# Substitutions in a nanobody against the lambda side tail fibre

The target is repeat 2 of Stf, the side tail fibre of bacteriophage lambda.

Target sequence: MSATYEPIATTTASGSANSITFSSISSAYTDLVLIANGQVATAANMYLQFGNGSIDTGSNYSDTRLIAEGVGSPSSSRASSATYIRLDGYAFWRTSYSAMNIIQIQNYSNTTTNKTALIRSGNGSGGVDAIVGLWRSTSAINTIKFGTIGGANISSGSTFTLYGIKAE

Starting nanobody, numbered sequentially along the chain: EVQLVESGGGLVQPGGSLRLSCAASGRTVSRLDVGWFRQAPGQEREFVALIFGDTGFTDYSDSAKGRFTISRDNAKNTVYLQMNSLKPEDTGVYFCAALEQDGLEFQYWGQGTQVTVSS

Structure prediction before any mutation:
């Protein structure tokens, strides 16, 4: 039987919240892919947090970012001991144009290793970013939170689709 | 502690220009995301413009794009909002606000400066 790419859940933003959360994510898959696409009420970089039963808000995250605007030199930065994974740099979410984040998490429900997220982010008006995030926990991921740095509301109609992947 | 002080507001005729200043202290502006927000009487506070600390990249609301320019002068630790082609609907109190790189919400707000556009 070939591997399948299954939709787990889709959330469409109402325009009244600054974050979305997927809870009680099944451990039936090997990997997760979260695809986010939309706009915000105030331009913002986006963040990611993980949890098991509840979101981990502690200083248990790191990220490494390679970011480019398409002119000049790209830049590199990182955060250690952060309370969230930063999902973008130049590819931030805007008030007028859609941005996109693709977030891949391999072996998300394992209980032996820390969790790595591979992230690609883009907006067609000025940014392309490659980011690796780390959650320093050996807990399985069953909760994921995606939100705005700065607290802006996510614009109505923005979509967040979580997929599970089974590998043979 | 980060403090923000706005200045440069005033009365101007339609089509005129104003330059607002946001002087920061307690932190270098390149370590802050800095935004301008405005509030008209009886209205909710609305986003106008933002400059990101780590990238220096800028974004604007639809109503500001093409007319307003946000910029910063790191030597003076100041963020500016150049407002051109002003319209009566731009009238309001303009606030400067700042977000630390590791923060989730705009934590620091200025007291506001009044901009009035009327003939």
């Amino acid at each position: 039987m070939s591997a399948t790419y299954e939709p787990i859940a889709t959330t469409t933003a109402s325009g009244s919240a600054n974050s979305i959360t997927f809870s009680s994510i099944s451990s039936a898959y090997t990997d997760l892919v979260l695809i986010a696409n939309g706009q915000v009420a105030t331009a913002a970089n986006m963040y990611l947090q993980f949890g098991n039963g509840s979101i981990d808000t502690g200083s248990n995250y790191s990220d490494t970012r390679l970011i480019a605007e398409g002119v000049g030199s790209p830049s590199s930065s990182r955060a250690s001991s952060a309370t969230y994974i930063r999902l973008d740099g130049y590819a931030f979410w805007r008030t007028s144009y859609s941005a996109m984040n693709i977030i891949q998490i391999q072996n998300y429900s394992n209980t032996t290793t820390n969790k790595t997220a591979l992230i690609r982010s883009g907006n067609g008006s000025g940014g392309v970013d490659a980011i690796v995030g780390l959650w320093r926990s050996t807990s399985a991921i069953n909760t994921i939170k995606f939100g705005t740095i700065g607290g802006a509301n996510i614009s109505s109609g923005s979509t967040f689709t979580l997929y599970g992947i089974k590998a043979e | 502690e980060v403090q923000l002080v706005e200045s440069g507001g005033g009365l101007v005729q339609p089509g005129g220009s104003l330059r607002l200043s946001c002087a920061a202290s307690g932190r270098t502006v390149s370590r802050l995301d800095v935004g301008w927000f405005r509030q008209a009487p009886g209205q909710e506070r609305e986003f106008v413009a933002l400059i990101f600390g780590d990238t220096g990249f800028t974004d604007y609301s639809d109503s500001a794009k093409g007319r307003f320019t946000i910029s910063r002068d790191n030597a003076k630790n100041t963020v500016y909002l150049q407002m051109n082609s002003l319209k009566p609907e731009d009238t309001g109190v303009y606030f400067c606000a700042a977000l630390e790189q590791d923060g989730l919400e705009f934590q620091y707000w200025g007291q506001g400066t009044q901009v009035t556009v009327s003939s």

All structures and binding effects here are computed predictions, not measurements.

## 1. Asp102 to Ile

The binder's Asp102, in CDR3, only grazes target Thr83 and Tyr84. In the Ile102 variant, predicted recognition of the target is far poorer than in the starting design, which remains the incumbent. No reliable pose emerges. Such light contacts do not explain the loss, though branched isoleucine may distort the loop.

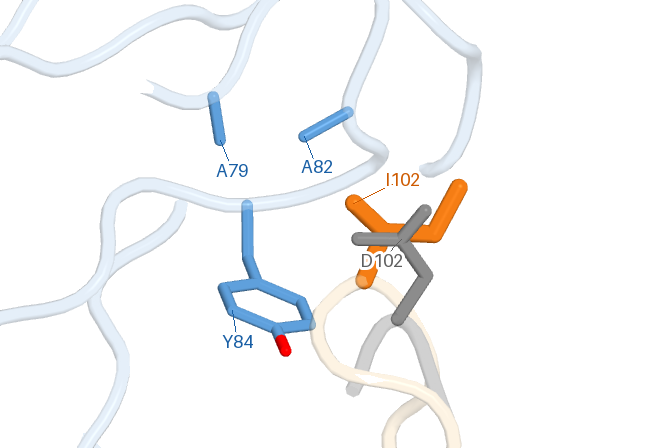
Asp102 to Ile near target Ala79, Ala82 and Tyr84, with the old side chain gray, the new one orange and target residues blue. Each close-up shows one of several predicted models, with close polar atoms joined by dashes; some don't hold up in repeat predictions, and the text doesn't count them.

## 2. Asp54 to Glu and Gln101 to Leu

Asp54 in CDR2 brushes target Arg65 and Arg86, while Gln101 in CDR3 hydrogen-bonds through its backbone to target Tyr84 and Arg86. Carrying both substitutions, the modelled complex appears more stable, and this variant becomes the incumbent.

Glu54 forms a salt bridge with target Arg65 and a hydrogen bond to Ser77, while Leu101 keeps the backbone bonds. Glutamate's extra methylene plausibly brings the charge within reach, but neither substitution is tested alone.

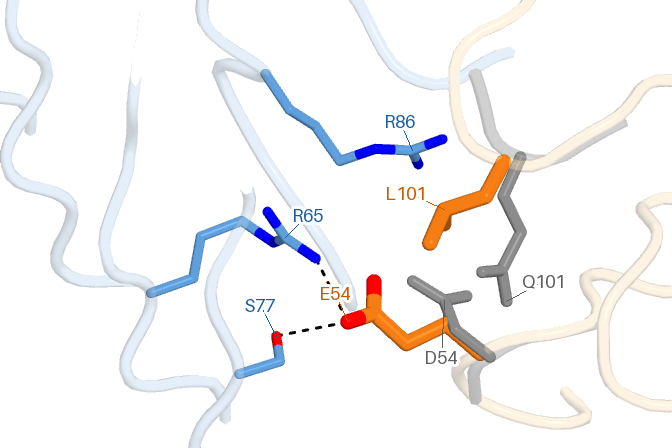
Asp54 to Glu and Gln101 to Leu, with target Arg65, Ser77 and Arg86.

## 3. Asp102 to Glu and Leu104 to Ser

Asp102 lightly touches target Thr83 and Tyr84. Leu104, also in CDR3, rests against target Tyr47 and Tyr84 and pairs its backbone with Gly150. The pair is a large predicted setback, and the incumbent stays.

Glu102 reaches target Ala79, Ala82 and Thr83, Ser104 keeps leucine's partners, and binder Asp33 gains a salt bridge to target Arg86. However, binder Leu50 loses target Ala43, and Leu101 loses its bond to Arg86. Serine probably covers the tyrosines poorly, though either substitution could be responsible.

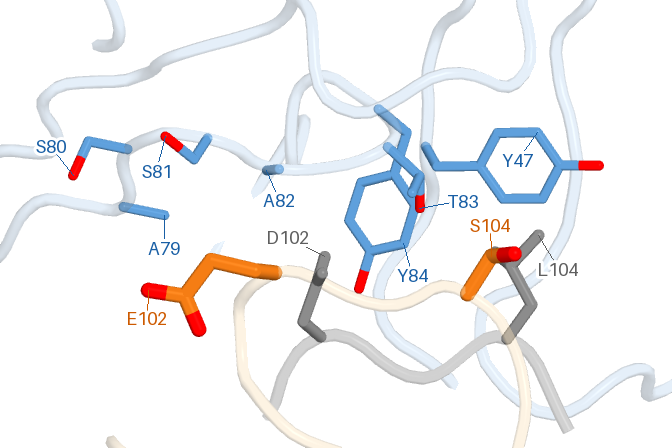
Asp102 to Glu and Leu104 to Ser, with target Tyr47 and the stretch from Ala79 to Tyr84.

## 4. Leu99 to Gln

Leu99 in CDR3 lies against target Ile149. With glutamine there, the binder is predicted to hold the target far more loosely, so leucine stays. The model finds no dependable pose, perhaps because a polar amide is a poor partner for isoleucine's hydrocarbon side chain.

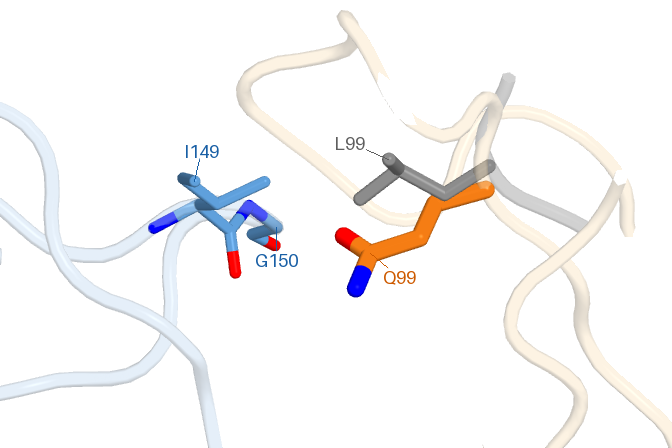
Leu99 to Gln, with target Ile149 and Gly150.

## 5. Leu104 to Arg

Leu104 contacts the rings of target Tyr47 and Tyr84 and bonds to the Gly150 backbone. For the Arg104 variant, predicted binding deteriorates sharply, and the incumbent stands. The complex has no trustworthy pose. A long, charged side chain may be hard to accommodate where compact leucine sits.

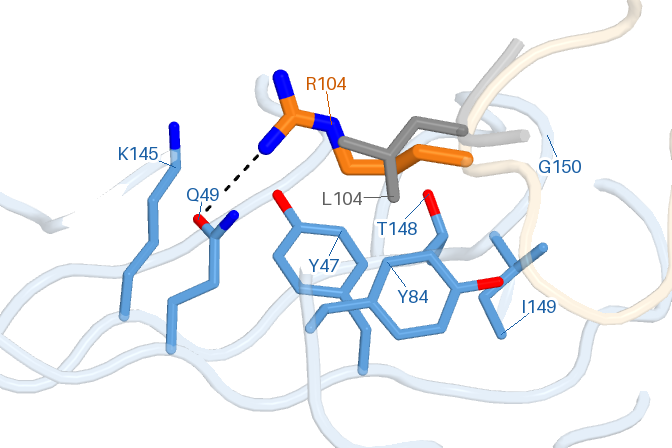
Leu104 to Arg, with target Tyr47, Tyr84, Gly150 and neighbours.

## 6. Leu104 to Thr

Threonine now replaces the leucine beside target Tyr47, Tyr84 and Gly150. The substitution greatly weakens predicted affinity and is dropped. Again the pose is uncertain. Threonine is shorter, partly polar and branched next to the backbone, so it probably cannot reproduce leucine's fit against the rings.

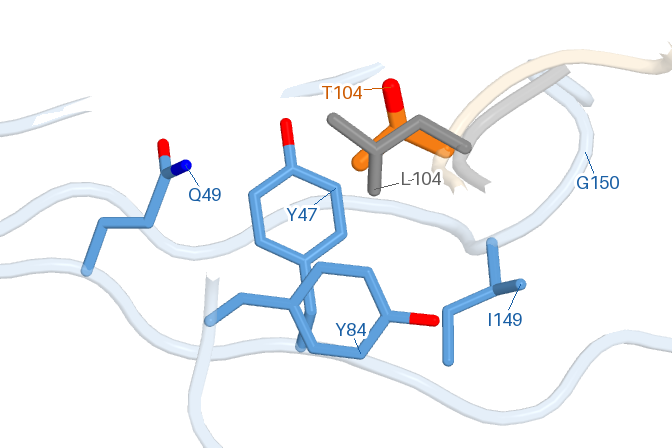
Leu104 to Thr, with target Tyr47, Gln49, Tyr84, Ile149 and Gly150.

## 7. Thr55 to Ser and Leu99 to Phe

Thr55 in CDR2 leans on target Tyr90, and Leu99 on target Ile149. In this double variant, computed recognition is much poorer than in the incumbent, which is retained. No convincing pose is found. Serine gives up a methyl group and phenylalanine adds a rigid ring; either could spoil the fit.

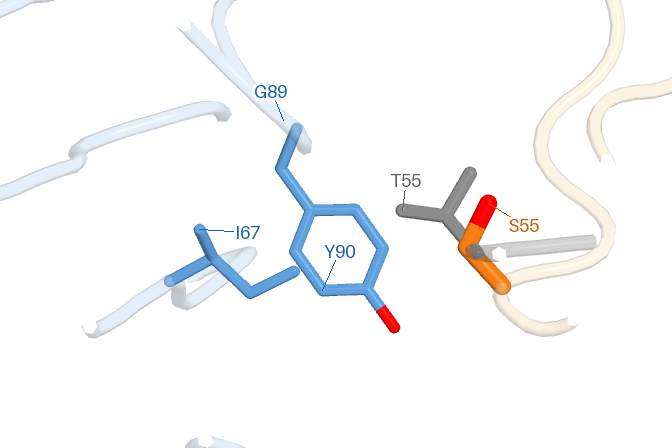
Thr55 to Ser, laid onto the earlier design's pose, with target Ile67, Gly89 and Tyr90.

## 8. Phe106 to Trp

Phe106 in CDR3 lies over target Gly150. Carrying tryptophan, the modelled complex appears more stable than the incumbent, and the substitution is carried forward.

Trp106 keeps that packing and adds a hydrogen bond to the Gly150 backbone. Elsewhere, binder Asp59 gains one to the backbone of target Ala43. Glycine leaves its main chain exposed, which likely suits a broad ring bearing an NH donor that phenylalanine lacks.

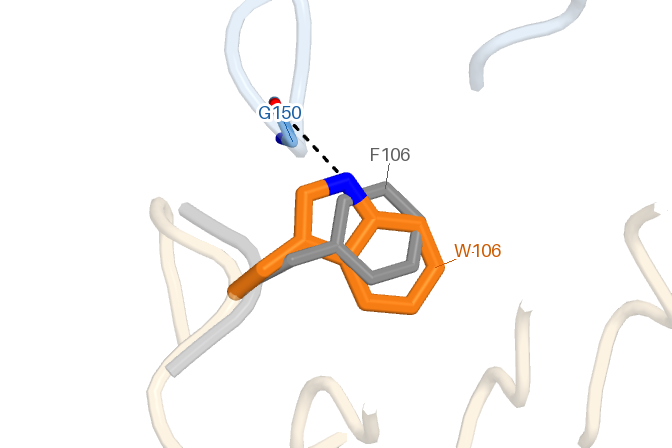
Phe106 to Trp, with target Gly150.

## 9. Leu99 to Trp

Tryptophan replaces Leu99, the binder's contact with target Ile149. The result is a major predicted setback, leaving the incumbent in place. No reliable pose forms. Taken with the glutamine variant, this suggests that the site needs both leucine's nonpolar character and its moderate size.

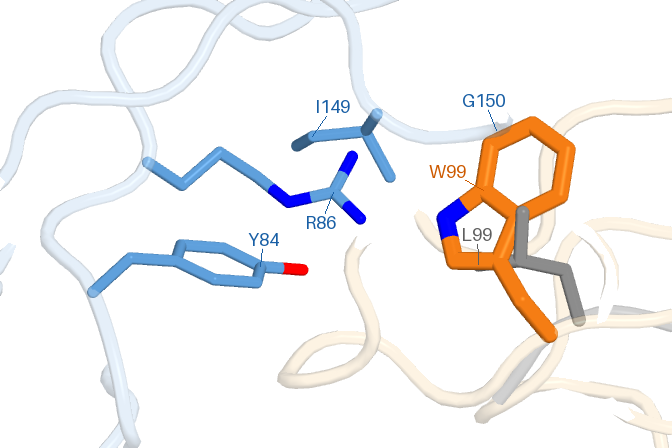
Leu99 to Trp, with target Tyr84, Arg86, Ile149 and Gly150.

## 10. Asp33 to Ser

Asp33 in CDR1 makes only glancing contact with target Arg86. With serine, the binder is expected to bind much more loosely, so aspartate is kept.

Ser33 has no persistent target contact, and binder Asp59 loses its bond to target Ala43. The aspartate's negative charge may complement Arg86 even without a steady salt bridge.

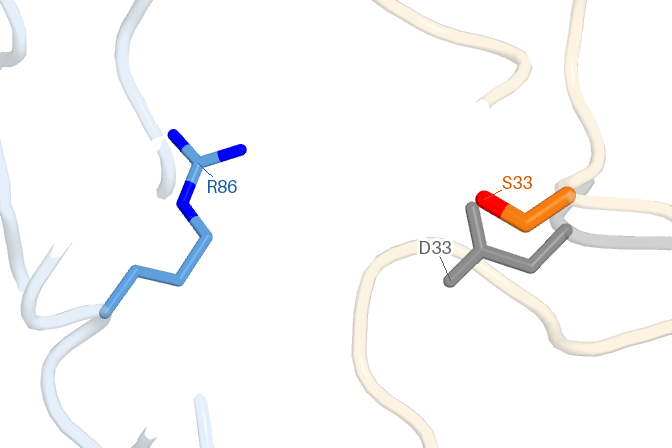
Asp33 to Ser, with target Arg86.

## 11. Leu104 to Tyr

Leu104 sits against target Tyr47 and Tyr84, its backbone paired with Gly150. For the Tyr104 variant, computed binding deteriorates severely, and the incumbent holds.

Tyr104 keeps those contacts and adds hydrogen bonds to target Gln49 and the backbones of Thr83 and Gly151. Binder Trp106, however, loses its bond to target Gly150. The larger ring may shift CDR3, though the contacts alone do not explain so large a drop.

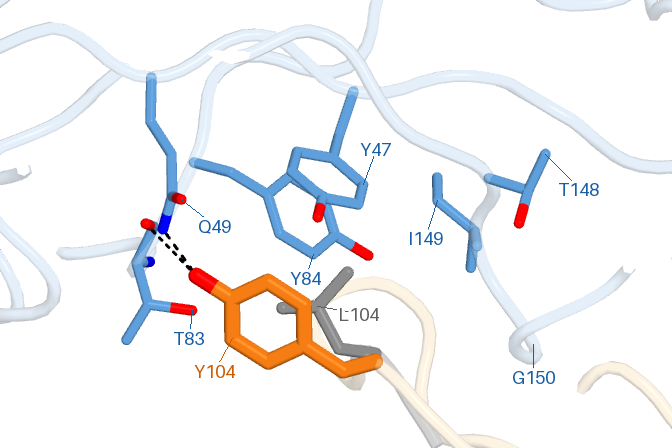
Leu104 to Tyr, with target Tyr47, Gln49, Thr83, Tyr84, Gly150 and neighbours.

## 12. Leu104 to Gly

Glycine removes the side chain that meets target Tyr47 and Tyr84. This weakens predicted affinity drastically and is not kept. No credible pose remains. Glycine could still bond to target Gly150, so the lost packing, and perhaps added loop flexibility, is the likely cost.

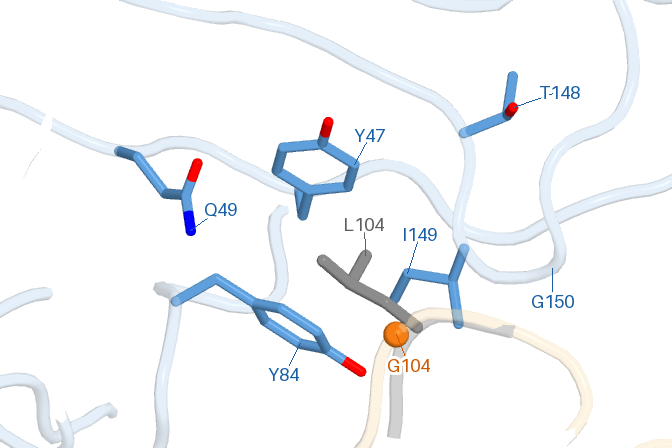
Leu104 to Gly, with target Tyr47, Tyr84, Gly150 and neighbours.

## 13. Phe57 to Ala

Phe57 in CDR2 touches target Glu69, Tyr90 and Phe92. In the Ala57 variant, predicted recognition improves over the incumbent, which it replaces.

Ala57 still meets Tyr90 and Phe92 but no longer Glu69. Binder Thr55 gains a backbone hydrogen bond to target Tyr90, while Asp59 loses its bond to target Ala43. A methyl group may let CDR2 settle closer while preserving some nonpolar contact.

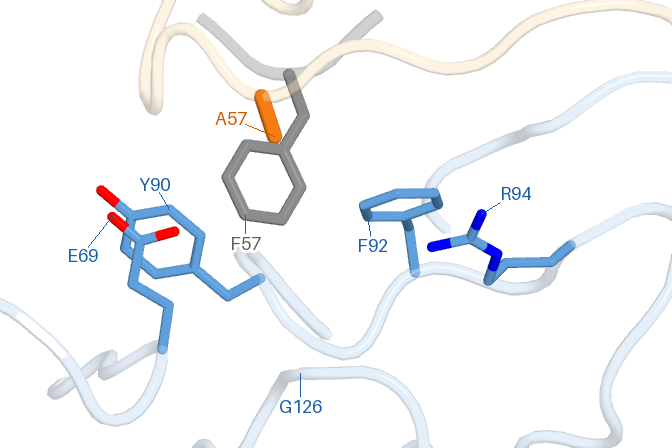
Phe57 to Ala, with target Glu69, Tyr90, Phe92, Arg94 and Gly126.

## 14. Thr55 to Arg and Thr58 to Ser

In CDR2, Thr55 nestles against target Gly89 and Tyr90, with a backbone bond to the latter, and Thr58 skims target Phe92. Carrying both substitutions, the modelled complex appears far less stable, so the incumbent stays.

Arg55 contacts target Ile67 and Tyr90 and hydrogen-bonds to Tyr90, but the Gly89 contact and backbone bond disappear. Ser58 grazes target Phe92 and Arg94, and binder Phe47 gains target Thr95. Losing threonine's close fit at 55 may matter, but the substitutions cannot be separated.

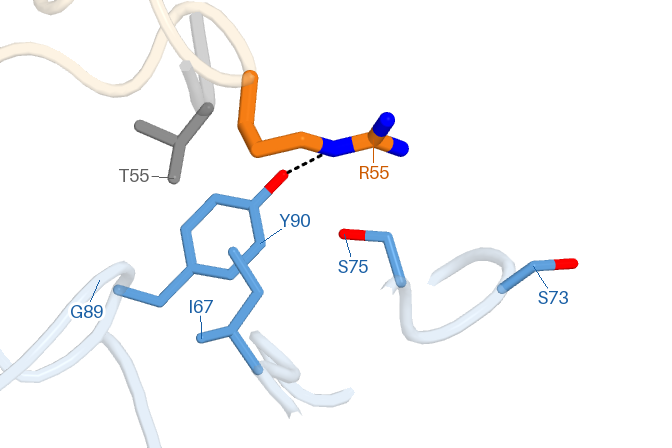
Thr55 to Arg, with target Ile67, Ser73, Ser75, Gly89 and Tyr90.

## 15. Ala57 to Gly and Asp59 to Glu

Ala57 meets target Tyr90 and Phe92. Asp59, also in CDR2, touches target Ala43 and Phe92 and forms a salt bridge with Arg94. Together, the substitutions are a large predicted setback and are discarded.

Gly57 has no lasting contact, and Glu59 keeps Ala43 and the salt bridge but loses Phe92. Binder Leu104 also loses contact with target Ile149. Uncovering Phe92 is a plausible cause, to which both substitutions may contribute.

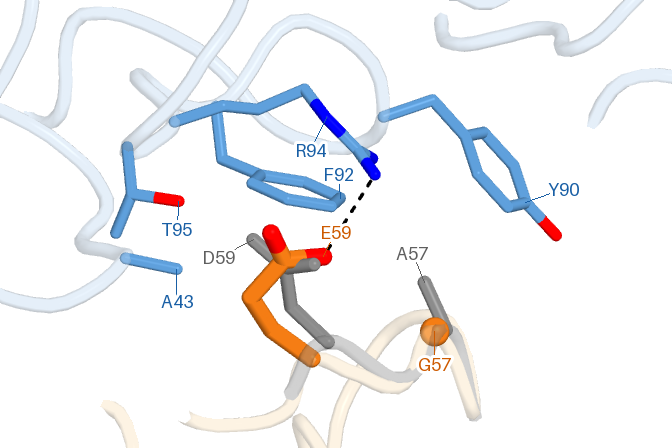
Ala57 to Gly and Asp59 to Glu, with target Ala43, Tyr90, Phe92, Arg94 and Thr95.

## The best design and what the predictions favor

The best design is variant 13, carrying Asp54 to Glu, Phe57 to Ala, Gln101 to Leu and Phe106 to Trp. Its predicted binding is far better than the starting design's, and its interface is modelled with confidence.

Final sequence: EVQLVESGGGLVQPGGSLRLSCAASGRTVSRLDVGWFRQAPGQEREFVALIFGETGATDYSDSAKGRFTISRDNAKNTVYLQMNSLKPEDTGVYFCAALELDGLEWQYWGQGTQVTVSS

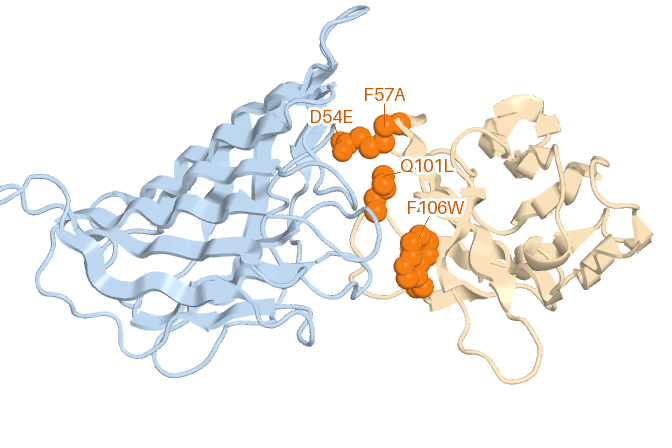
The final complex, with the target pale blue, the binder pale orange and side chains that differ from the start as orange spheres.

In CDR3, the predictions favor leucine at 99 against target Ile149, leucine at 104 against target Tyr47, Tyr84 and Ile149, and tryptophan at 106 to cover and hydrogen-bond target Gly150. The backbones of binder residues 101, 103 and 104 bond to target Arg86, Tyr84 and Gly150, respectively.

In CDR2, they favor acids facing the target's arginines, with Glu54 at Arg65 and Asp59 at Arg94, and the small side chains of Thr55 and Ala57 against target Tyr90. Binder Phe47, Leu50 and Phe52 cover target Thr42 to Asn45, and framework Lys65 bonds to target Ser96, although these positions are untested.

The predictions argue against smaller, bulkier or polar replacements for Leu104, and polar or aromatic ones for Leu99. They also favor keeping Asp33 and Asp102 despite their faint contacts. Glycine at 57 and replacements for Thr55 fare badly, though only in paired substitutions. Extra hydrogen bonds appear to be no substitute for a side chain that fits.